# Tuning a nanobody against a gamma-glutamylcyclotransferase family protein

The starting design is a 126-residue nanobody that sits against a gamma-glutamylcyclotransferase family protein from Bacillota.

Target: MKRYYIAYGSNLNVGQMRMRCPHATIFGTANLKGWELLFKGSKTGSYLTIEKSEDGTVPVVIWEVTAPDEAALDRYEGFPNFYYKRDIKLQYKGIRTGKRRTVTAFAYIMHEDR

Starting nanobody: EVQLVESGGGLVQAGDSLRLSCTASGRLSSTAYVAWFRQAPGKEREFVSVIYLLGSVKDYADSVRGRFSISADSAKNTVYLQMNSLKPEDTAVYYCAVTESGPSFDAFRASSYDHWGQGTQVTVSS

Computed backbone of the complex, before any changes:
Amino acid sequence: MKRYYIAYGSNLNVGQMRMRCPHATIFGTANLKGWELLFKGSKTGSYLTIEKSEDGTVPVVIWEVTAPDEAALDRYEGFPNFYYKRDIKLQYKGIRTGKRRTVTAFAYIMHEDR
Amino acid sequence: EVQLVESGGGLVQAGDSLRLSCTASGRLSSTAYVAWFRQAPGKEREFVSVIYLLGSVKDYADSVRGRFSISADSAKNTVYLQMNSLKPEDTAVYYCAVTESGPSFDAFRASSYDHWGQGTQVTVSS
């Protein structure tokens, strides 16, 4: 069962994604409106994440991932303890078609108690 | 292979400002993280500041927050650290570092960074 994954930050590195998620393909690109990119964490660590922001926007790539690919991403991101997953509905521009469409995709987000 | 060269260090008095530069030999990816670390004599290298180049997203160690400012000039392949209100405890060798690790990457940790500069000395006298 395939799912759509929202990549922000360094997960845009195609070489690393190919190694971790051999069946993943780029599905489209988007500006994720209503969110902002920021560093969060404890005093002993700082990690990139996204957080809701009415006026914010985050440039993202949407990947189509298989179930084994998602399992690999979960391990890499430390889900569910370090990051949690959230489904987000967004408009994207298809890489093949160039047309704007709507999709529901998941993103890894740092727990808000940080 | 990216190489980093720091410059702008020197001897200053407490309260002074300095601007450090970190220039990359090759073009930095927009998804690169560039950080400043510092190491005082007899101490471990410690995090100072980081910038994620895509969107200029920044963080700072608590000890420098409000006094130091990180920025980038992509046209010059350079990241800057503006250091204001310098204190004797800011005395250290300052290092620039870069990586393209993923979101679970800990920006505070020196081992997270792939490439390092040679360092520039900052000395703040009282």
């Amino acid at each position: 069962m395939k799912r759509y994954y929202i990549a922000y930050g360094s997960n845009l590195n195609v070489g690393q994604m190919r190694m971790r998620c051999p069946h993943a393909t780029i599905f489209g690109t988007a500006n994720l409106k209503g969110w902002e990119l920021l560093f969060k964490g404890s005093k002993t660590g700082s990690y990139l994440t996204i957080e809701k922001s009415e006026d914010g926007t985050v440039p993202v790539v949407i990947w189509e991932v298989t179930a084994p690919d998602e399992a690999a991403l979960d391990r890499y991101e430390g889900f569910p303890n370090f990051y949690y997953k959230r489904d987000i509905k967004l408009q994207y521009k298809g890489i093949r078609t160039g047309k704007r469409r709507t999709v529901t995709a998941f993103a890894y987000i740092m727990h808000e108690d940080r | 292979e990216v190489q980093l060269v720091e410059s702008g260090g020197g001897l200053v008095q407490a309260g002074d400002s300095l601007r450090l530069s970190c220039t990359a030999s090759g073009r930095l990816s927009s998804t690169a993280y560039v950080a400043w670390f510092r190491q005082a004599p007899g101490k471990e290298r410690e995090f100072v500041s980081v910038i994620y180049l895509l969107g200029s997203v920044k963080d700072y160690a608590d000890s420098v927050r409000g006094r130091f400012s990180i920025s980038a000039d992509s046209a010059k392949n350079t990241v800057y650290l503006q250091m204001n209100s310098l204190k004797p405890e800011d005395t250290a060798v300052y290092y620039c570092a870069v990586t393209e690790s993923g979101p679970s990457f800990d920006a505070f940790r020196a081992s997270s960074y792939d490439h390092w500069g040679q360092g520039t000395q900052v000395t703040v006298s009282s």

Numbering runs sequentially along each chain, without an antibody scheme. All structures and effects on binding here are computational predictions, not measurements.

The binder's Tyr33, Val50, Tyr52, Val57 and Asp59, from CDR1 and CDR2, gather around Phe39 on a target strand. In CDR3, binder Pro103 rests against target Glu77 and Tyr83, while binder residues 106 to 108 follow the target from Thr44 to Tyr47. Each round swaps residues in the parent sequence, the best design so far.

## Round 1: T31N+D106K

The T31N+D106K change decreases the binder's predicted affinity. In the parent, Thr31 of CDR1 touches target Leu12, and Asp106 hydrogen-bonds to target Tyr47 and the Ser46 backbone. Lysine may be too long to replace those bonds, but the variant has no reliable pose to check.

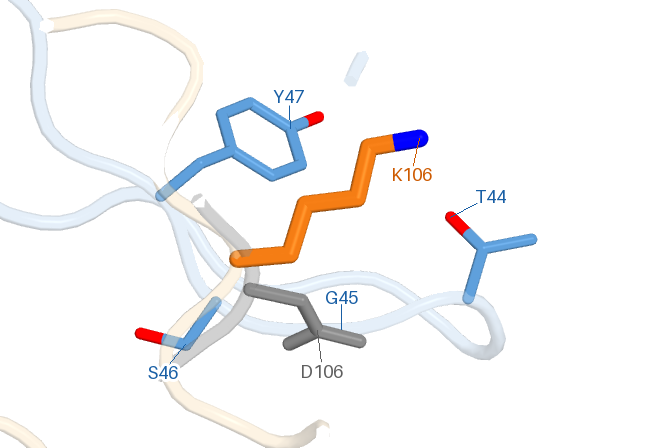
D106K beside target Thr44 to Tyr47, with the old side chain gray, the new one orange and target residues blue. Each close-up shows one of several predicted models, with close polar atoms joined by dashes; some don't hold up in repeat predictions, and the text doesn't count them.

## Round 2: Y33D+F105Y

The binder bearing Y33D+F105Y is predicted to stick less well than the parent. Binder Tyr33 spans target Phe39 and Leu48, whereas aspartate reaches only Phe39, probably a poor trade on a nonpolar surface. Position 105 remains peripheral, and hydrogen bonds to target Asn13 and Tyr76 disappear.

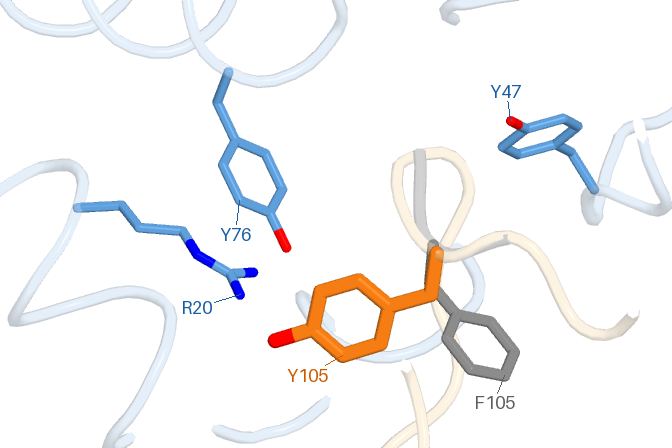
F105Y with target Arg20, Tyr47 and Tyr76.

## Round 3: V57Y+D106N

V57Y+D106N brings a large loss in predicted affinity. No dependable pose emerges. Binder Val57 normally nestles against target Leu37, Leu38 and Phe39, where tyrosine may be too bulky. Asparagine keeps the shape of binder Asp106 without its charge, but this pairing cannot separate the two effects.

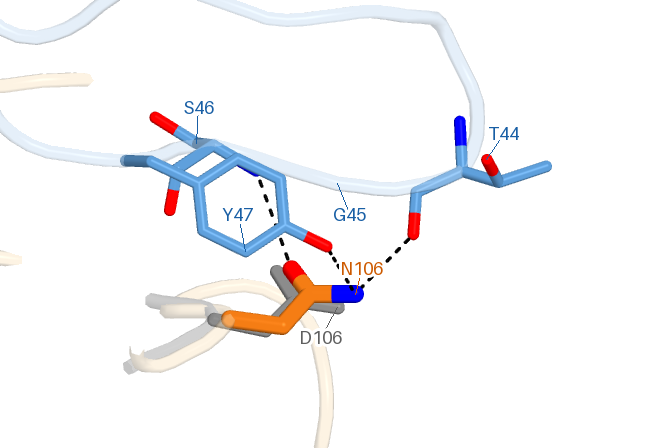
D106N with target Thr44, Gly45, Ser46 and Tyr47.

## Round 4: K58Q+A107E+F108R

Together, K58Q+A107E+F108R sharply lower the computed affinity. The pose becomes uncertain. Binder Lys58 only grazes the target, but Ala107 fits against target Phe39 and Ser46, and Phe108 covers target Thr44 to Ser46. Placing charges at these close, nonpolar contacts is plausibly costly.

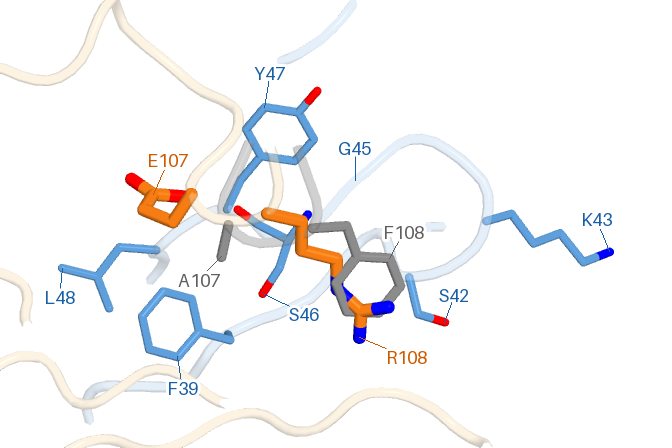
A107E+F108R near target Phe39, Lys43, Gly45 and Ser46.

## Round 5: Y52Q+S101V+P103M

With Y52Q+S101V+P103M, the binder is expected to hold on less well. Glutamine removes the CDR2 ring that meets target Leu37, Phe39 and Leu48. The other swaps alter CDR3 residues whose backbones bond to target Ser10 and Tyr83. Without a trustworthy pose, the cause stays open.

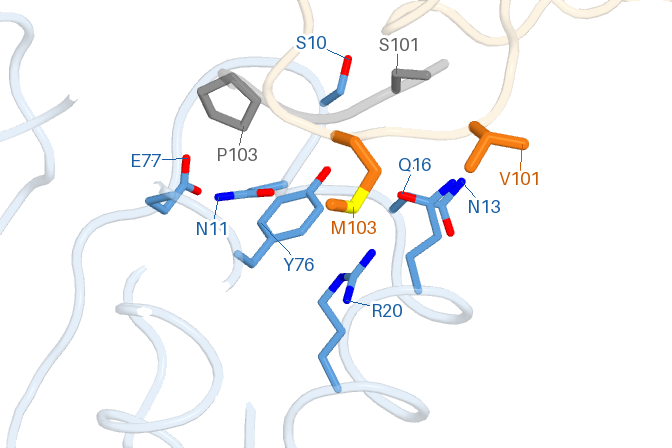
P103M+S101V, laid onto the parent's pose, near target Ser10, Tyr76 and Glu77.

## Round 6: G55Q+P103L

G55Q+P103L yields a predicted affinity gain. Binder Gly55 has no steady contact, while glutamine reaches target Leu37 and Pro59 and bonds to the Thr57 backbone. Binder Leu103 keeps proline's contacts and adds target Tyr8 and Leu48. Its backbone, which unlike proline's can donate a hydrogen bond, now also engages target Glu77. Either swap could be responsible, and both enter the parent sequence.

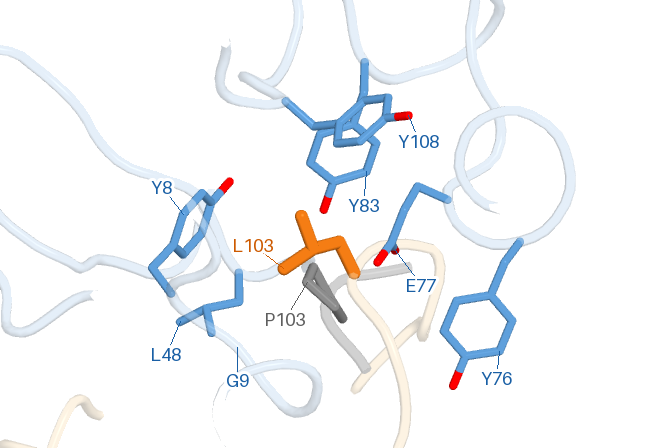
P103L among target Tyr8, Leu48, Glu77 and Tyr83.

## Round 7: S29N+T31N+L103F

The S29N+T31N+L103F change leaves predicted affinity about the same. In CDR1, position 29 still has no steady contact, and Asn31 only brushes target Ser10 and Leu12, which threonine presses against. Binder Phe103 leaves the leucine's site for target Asn11, Met17, Arg20, Leu73 and Tyr76. The new contacts may offset the lost ones, and the parent stays.

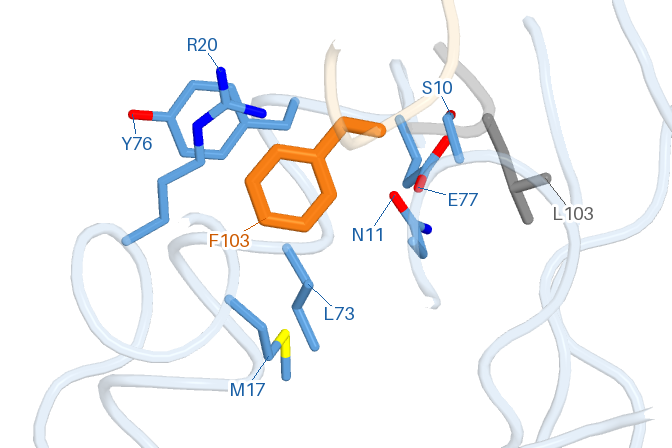
L103F, with the old binder laid onto the new pose, near target Asn11, Met17, Arg20, Leu73 and Tyr76.

## Round 8: L54V+S104A+D106N

The binder bearing L54V+S104A+D106N is predicted to stick better than the parent. Binder Asn106 keeps aspartate's contacts with target Gly45, Ser46 and Tyr47 and adds a bond to the Thr44 backbone, perhaps because an amide can donate as well as accept. Binder Val54 loosens its contact with target Pro59, and Ala104 gives up a bond to the target Tyr76 backbone.

No swap is isolated, and all three carry forward. The result does point to V57Y as the likelier problem in round 3.

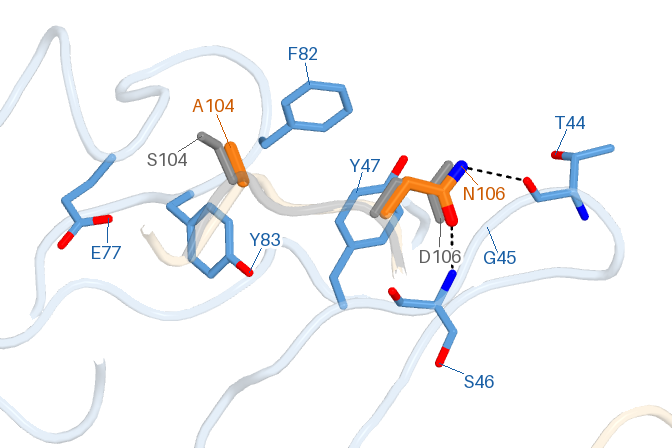
D106N+S104A near target Thr44, Ser46, Tyr47, Glu77 and Tyr83.

## Round 9: Y33V+D59F

Y33V+D59F produces a large drop in predicted affinity. Both binder positions border target Phe39. Valine lacks Tyr33's reach, and phenylalanine cannot make Asp59's side-chain bond to target Ser46. These are plausible costs, though the model settles on no convincing pose.

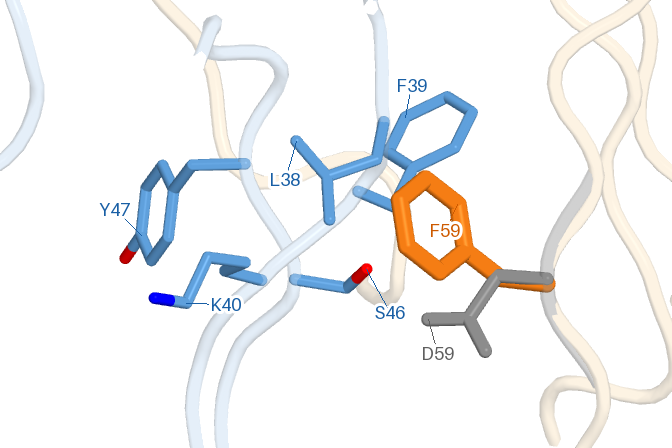
D59F, laid onto the parent's pose, near target Phe39 and Ser46.

## Round 10: V54K+E100P

The V54K+E100P change greatly decreases computed affinity. Both original residues touch the target only lightly. Binder Lys54 now meets target Leu12, and the Pro100 backbone bonds to target Gln16. However, binder Thr31 loses target Leu12, and Gln55 loses its bond to target Thr57. These small shifts do not fully explain so large a drop.

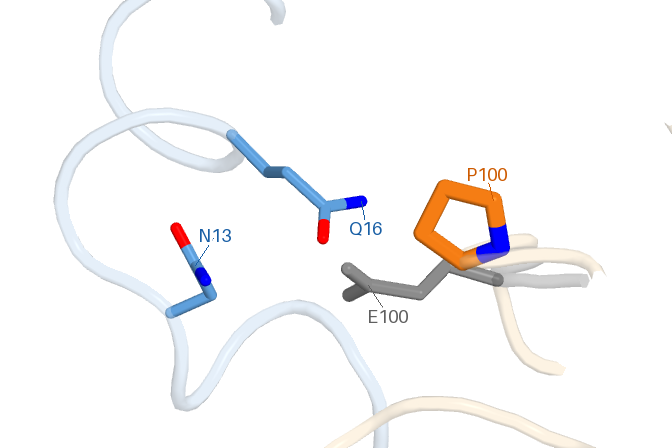
E100P with target Asn13 and Gln16.

## Round 11: A104S+F105G

Carrying A104S+F105G, the binder is predicted to stick about as well as the parent. Binder Ser104 settles against target Tyr76, although Leu103 loses target Tyr8 and Leu48. Position 105 skims target Ser46 and Tyr47 with or without its ring, suggesting that the ring contributes little. The parent is kept.

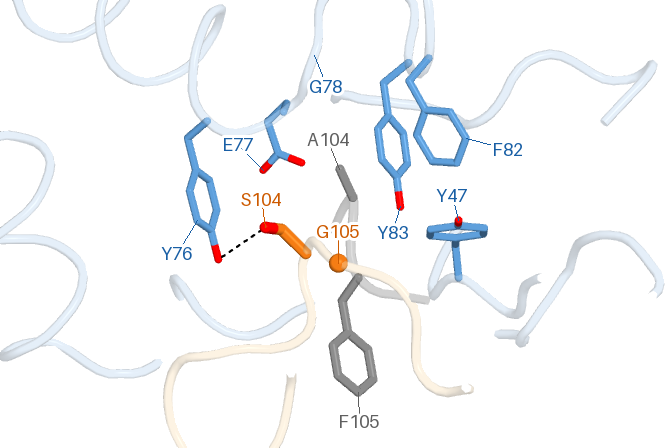
A104S+F105G near target Tyr47, Tyr76 and Glu77.

## Round 12: L103I+N106Y

L103I+N106Y gives a steep loss in predicted affinity. Binder Ile103 keeps leucine's neighbors and adds target Tyr108, but drops the backbone bond to Glu77. Binder Tyr106 loses the bond to target Ser46, and nearby Phe108 slips off target Lys43 and Thr44. The larger ring at 106 may disturb this stretch of CDR3.

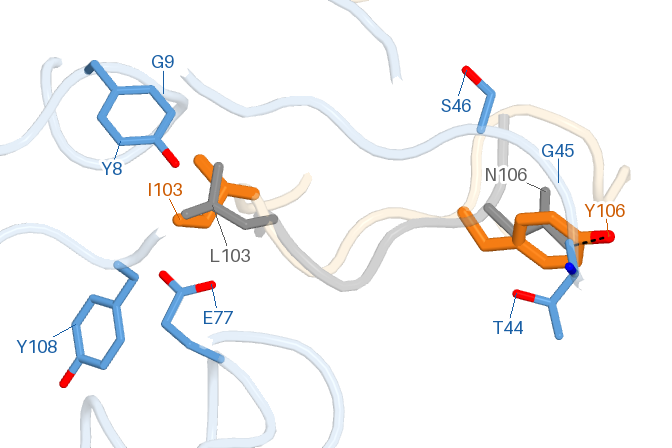
L103I+N106Y near target Tyr8, Thr44, Ser46, Glu77 and Tyr108.

## Round 13: V57I+L103I

The V57I+L103I change lowers the expected affinity. Binder Ile57 meets the same target strand residues as valine, and Ile103 retains leucine's contacts while adding target Tyr108. The contacts do not explain the decline. Isoleucine branches closer to the backbone than leucine and is larger than valine, so subtle strain at either site is possible.

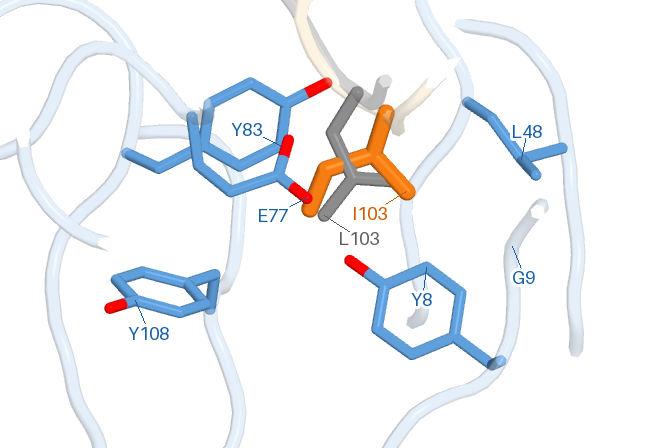
L103I among target Tyr8, Leu48, Glu77, Tyr83 and Tyr108.

## Round 14: V57P+N106K

The binder bearing V57P+N106K is modelled as sticking less well than the parent. Binder Pro57 preserves valine's contacts. Lys106 still lies against target Gly45 and Tyr47 but loses the bonds to the Thr44 and Ser46 backbone. That fits a preference for a short polar residue at 106, though proline could also strain CDR2.

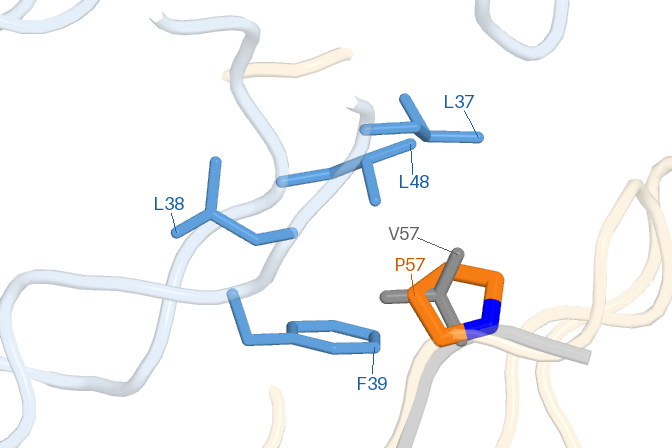
V57P with target Leu37, Leu38, Phe39 and Leu48.

## Round 15: Y52F+S56N

Y52F+S56N results in a predicted affinity gain. Binder Phe52 keeps target Phe39 and Leu48, trades Leu37 for Gly9, and gives up tyrosine's bond to the Tyr8 backbone. Binder Gln55 takes over that bond and meets target Leu12, letting go of Thr57.

Position 56 has no steady contact either way, so removing the hydroxyl is the likelier cause, perhaps by making room for Gln55. Both swaps join the parent sequence.

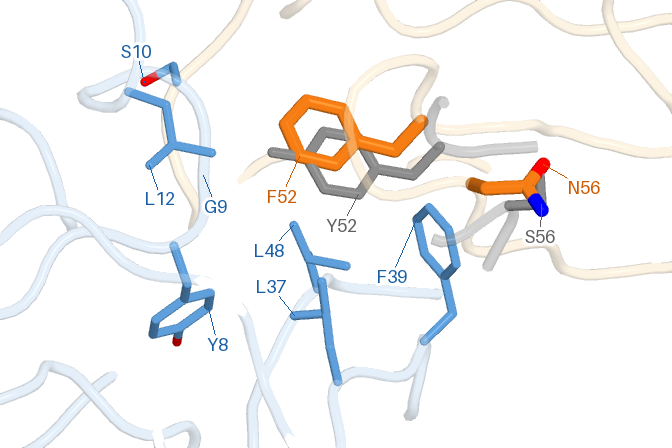
Y52F+S56N near target Tyr8, Gly9, Leu37, Phe39 and Leu48.

## Round 16: V54S+G102D+L103G

The V54S+G102D+L103G change markedly decreases predicted affinity. Binder Asp102 forms a salt bridge with target Arg20, replacing glycine's backbone bond to Tyr76. Binder Gly103 vacates the site lined by target Tyr8, Leu48 and Tyr83, while Ser54 loses target Leu12 and Gln55 loses its hydrogen bonds. The salt bridge apparently cannot repay those losses.

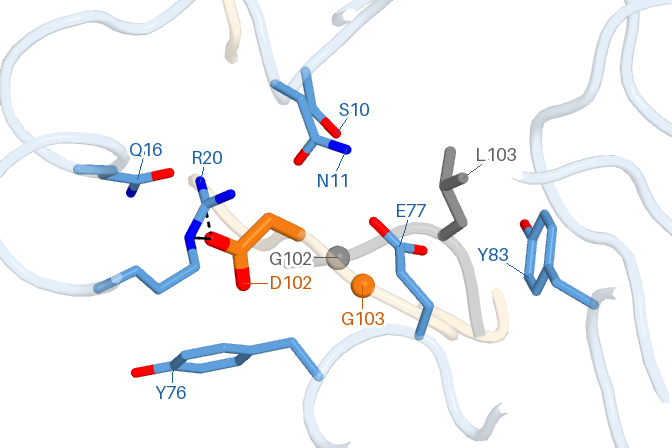
L103G+G102D near target Arg20, Tyr76, Glu77 and Tyr83.

## Round 17: E100N+G102I

With E100N+G102I, the binder is predicted to stick far less well than the parent. Binder Asn100 loses glutamate's bond to target Gln16, and Ile102 leans on target Tyr76 in place of glycine's backbone bond. New CDR1 bonds to target Asn13 do not compensate. Glycine may permit a close approach that larger residues hinder, though neither swap at 102 is tested alone.

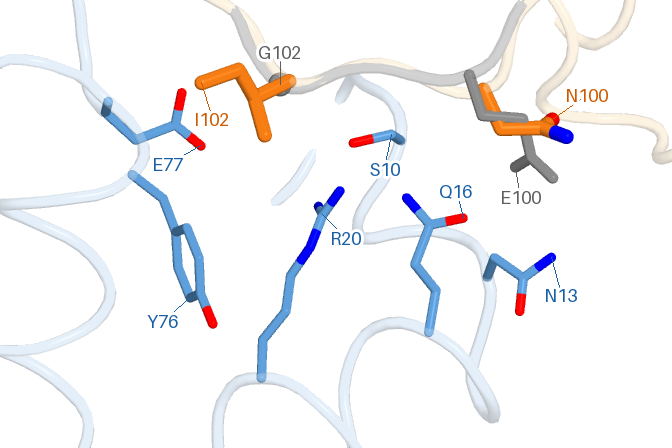
G102I+E100N near target Gln16, Arg20 and Tyr76.

## The final design

The best design comes from round 15 and carries Y52F+L54V+G55Q+S56N+P103L+S104A+D106N. Its predicted binding is far better than the starting design's, and its interface is modelled with confidence.

Final nanobody: EVQLVESGGGLVQAGDSLRLSCTASGRLSSTAYVAWFRQAPGKEREFVSVIFLVQNVKDYADSVRGRFSISADSAKNTVYLQMNSLKPEDTAVYYCAVTESGLAFNAFRASSYDHWGQGTQVTVSS

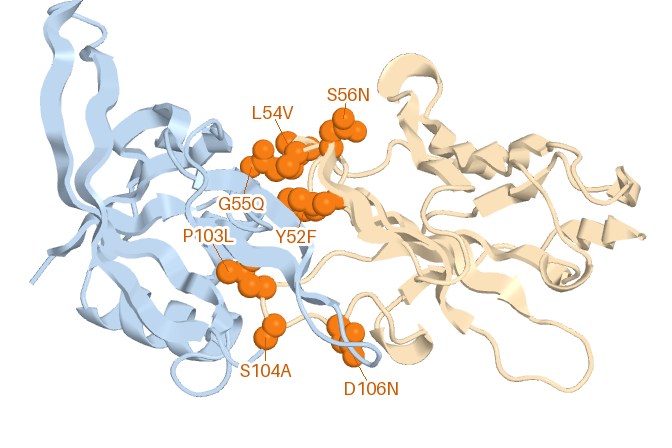
The whole final complex, with the target pale blue, the binder pale orange and side chains that differ from the start as orange spheres.

## What this target wants

The predictions favor close, mostly nonpolar cover for target Phe39 and its strand neighbors. That means aromatic rings at binder positions 33 and 52 and compact residues at 50, 57 and 107, with Asp59 bonding to target Ser46. Glutamine at binder 55 suits the backbone of target Tyr8 and Pro59.

In CDR3, they favor glutamate at 100 for target Gln16, glycine at 102 beside Tyr76, and leucine at 103 among Tyr8, Leu48 and Tyr83. A short polar residue at binder 106, asparagine in the best design, suits the target's Thr44 and Ser46 backbone, with binder Phe108 lying alongside. Binder position 105 appears tolerant.

The predictions disfavor shrinking binder Tyr33, replacing Val57 or Gly102, putting isoleucine or glycine at 103, placing long or bulky residues at 106, and adding charges at 107 and 108. Because every round combines swaps, these preferences for individual positions remain inferences.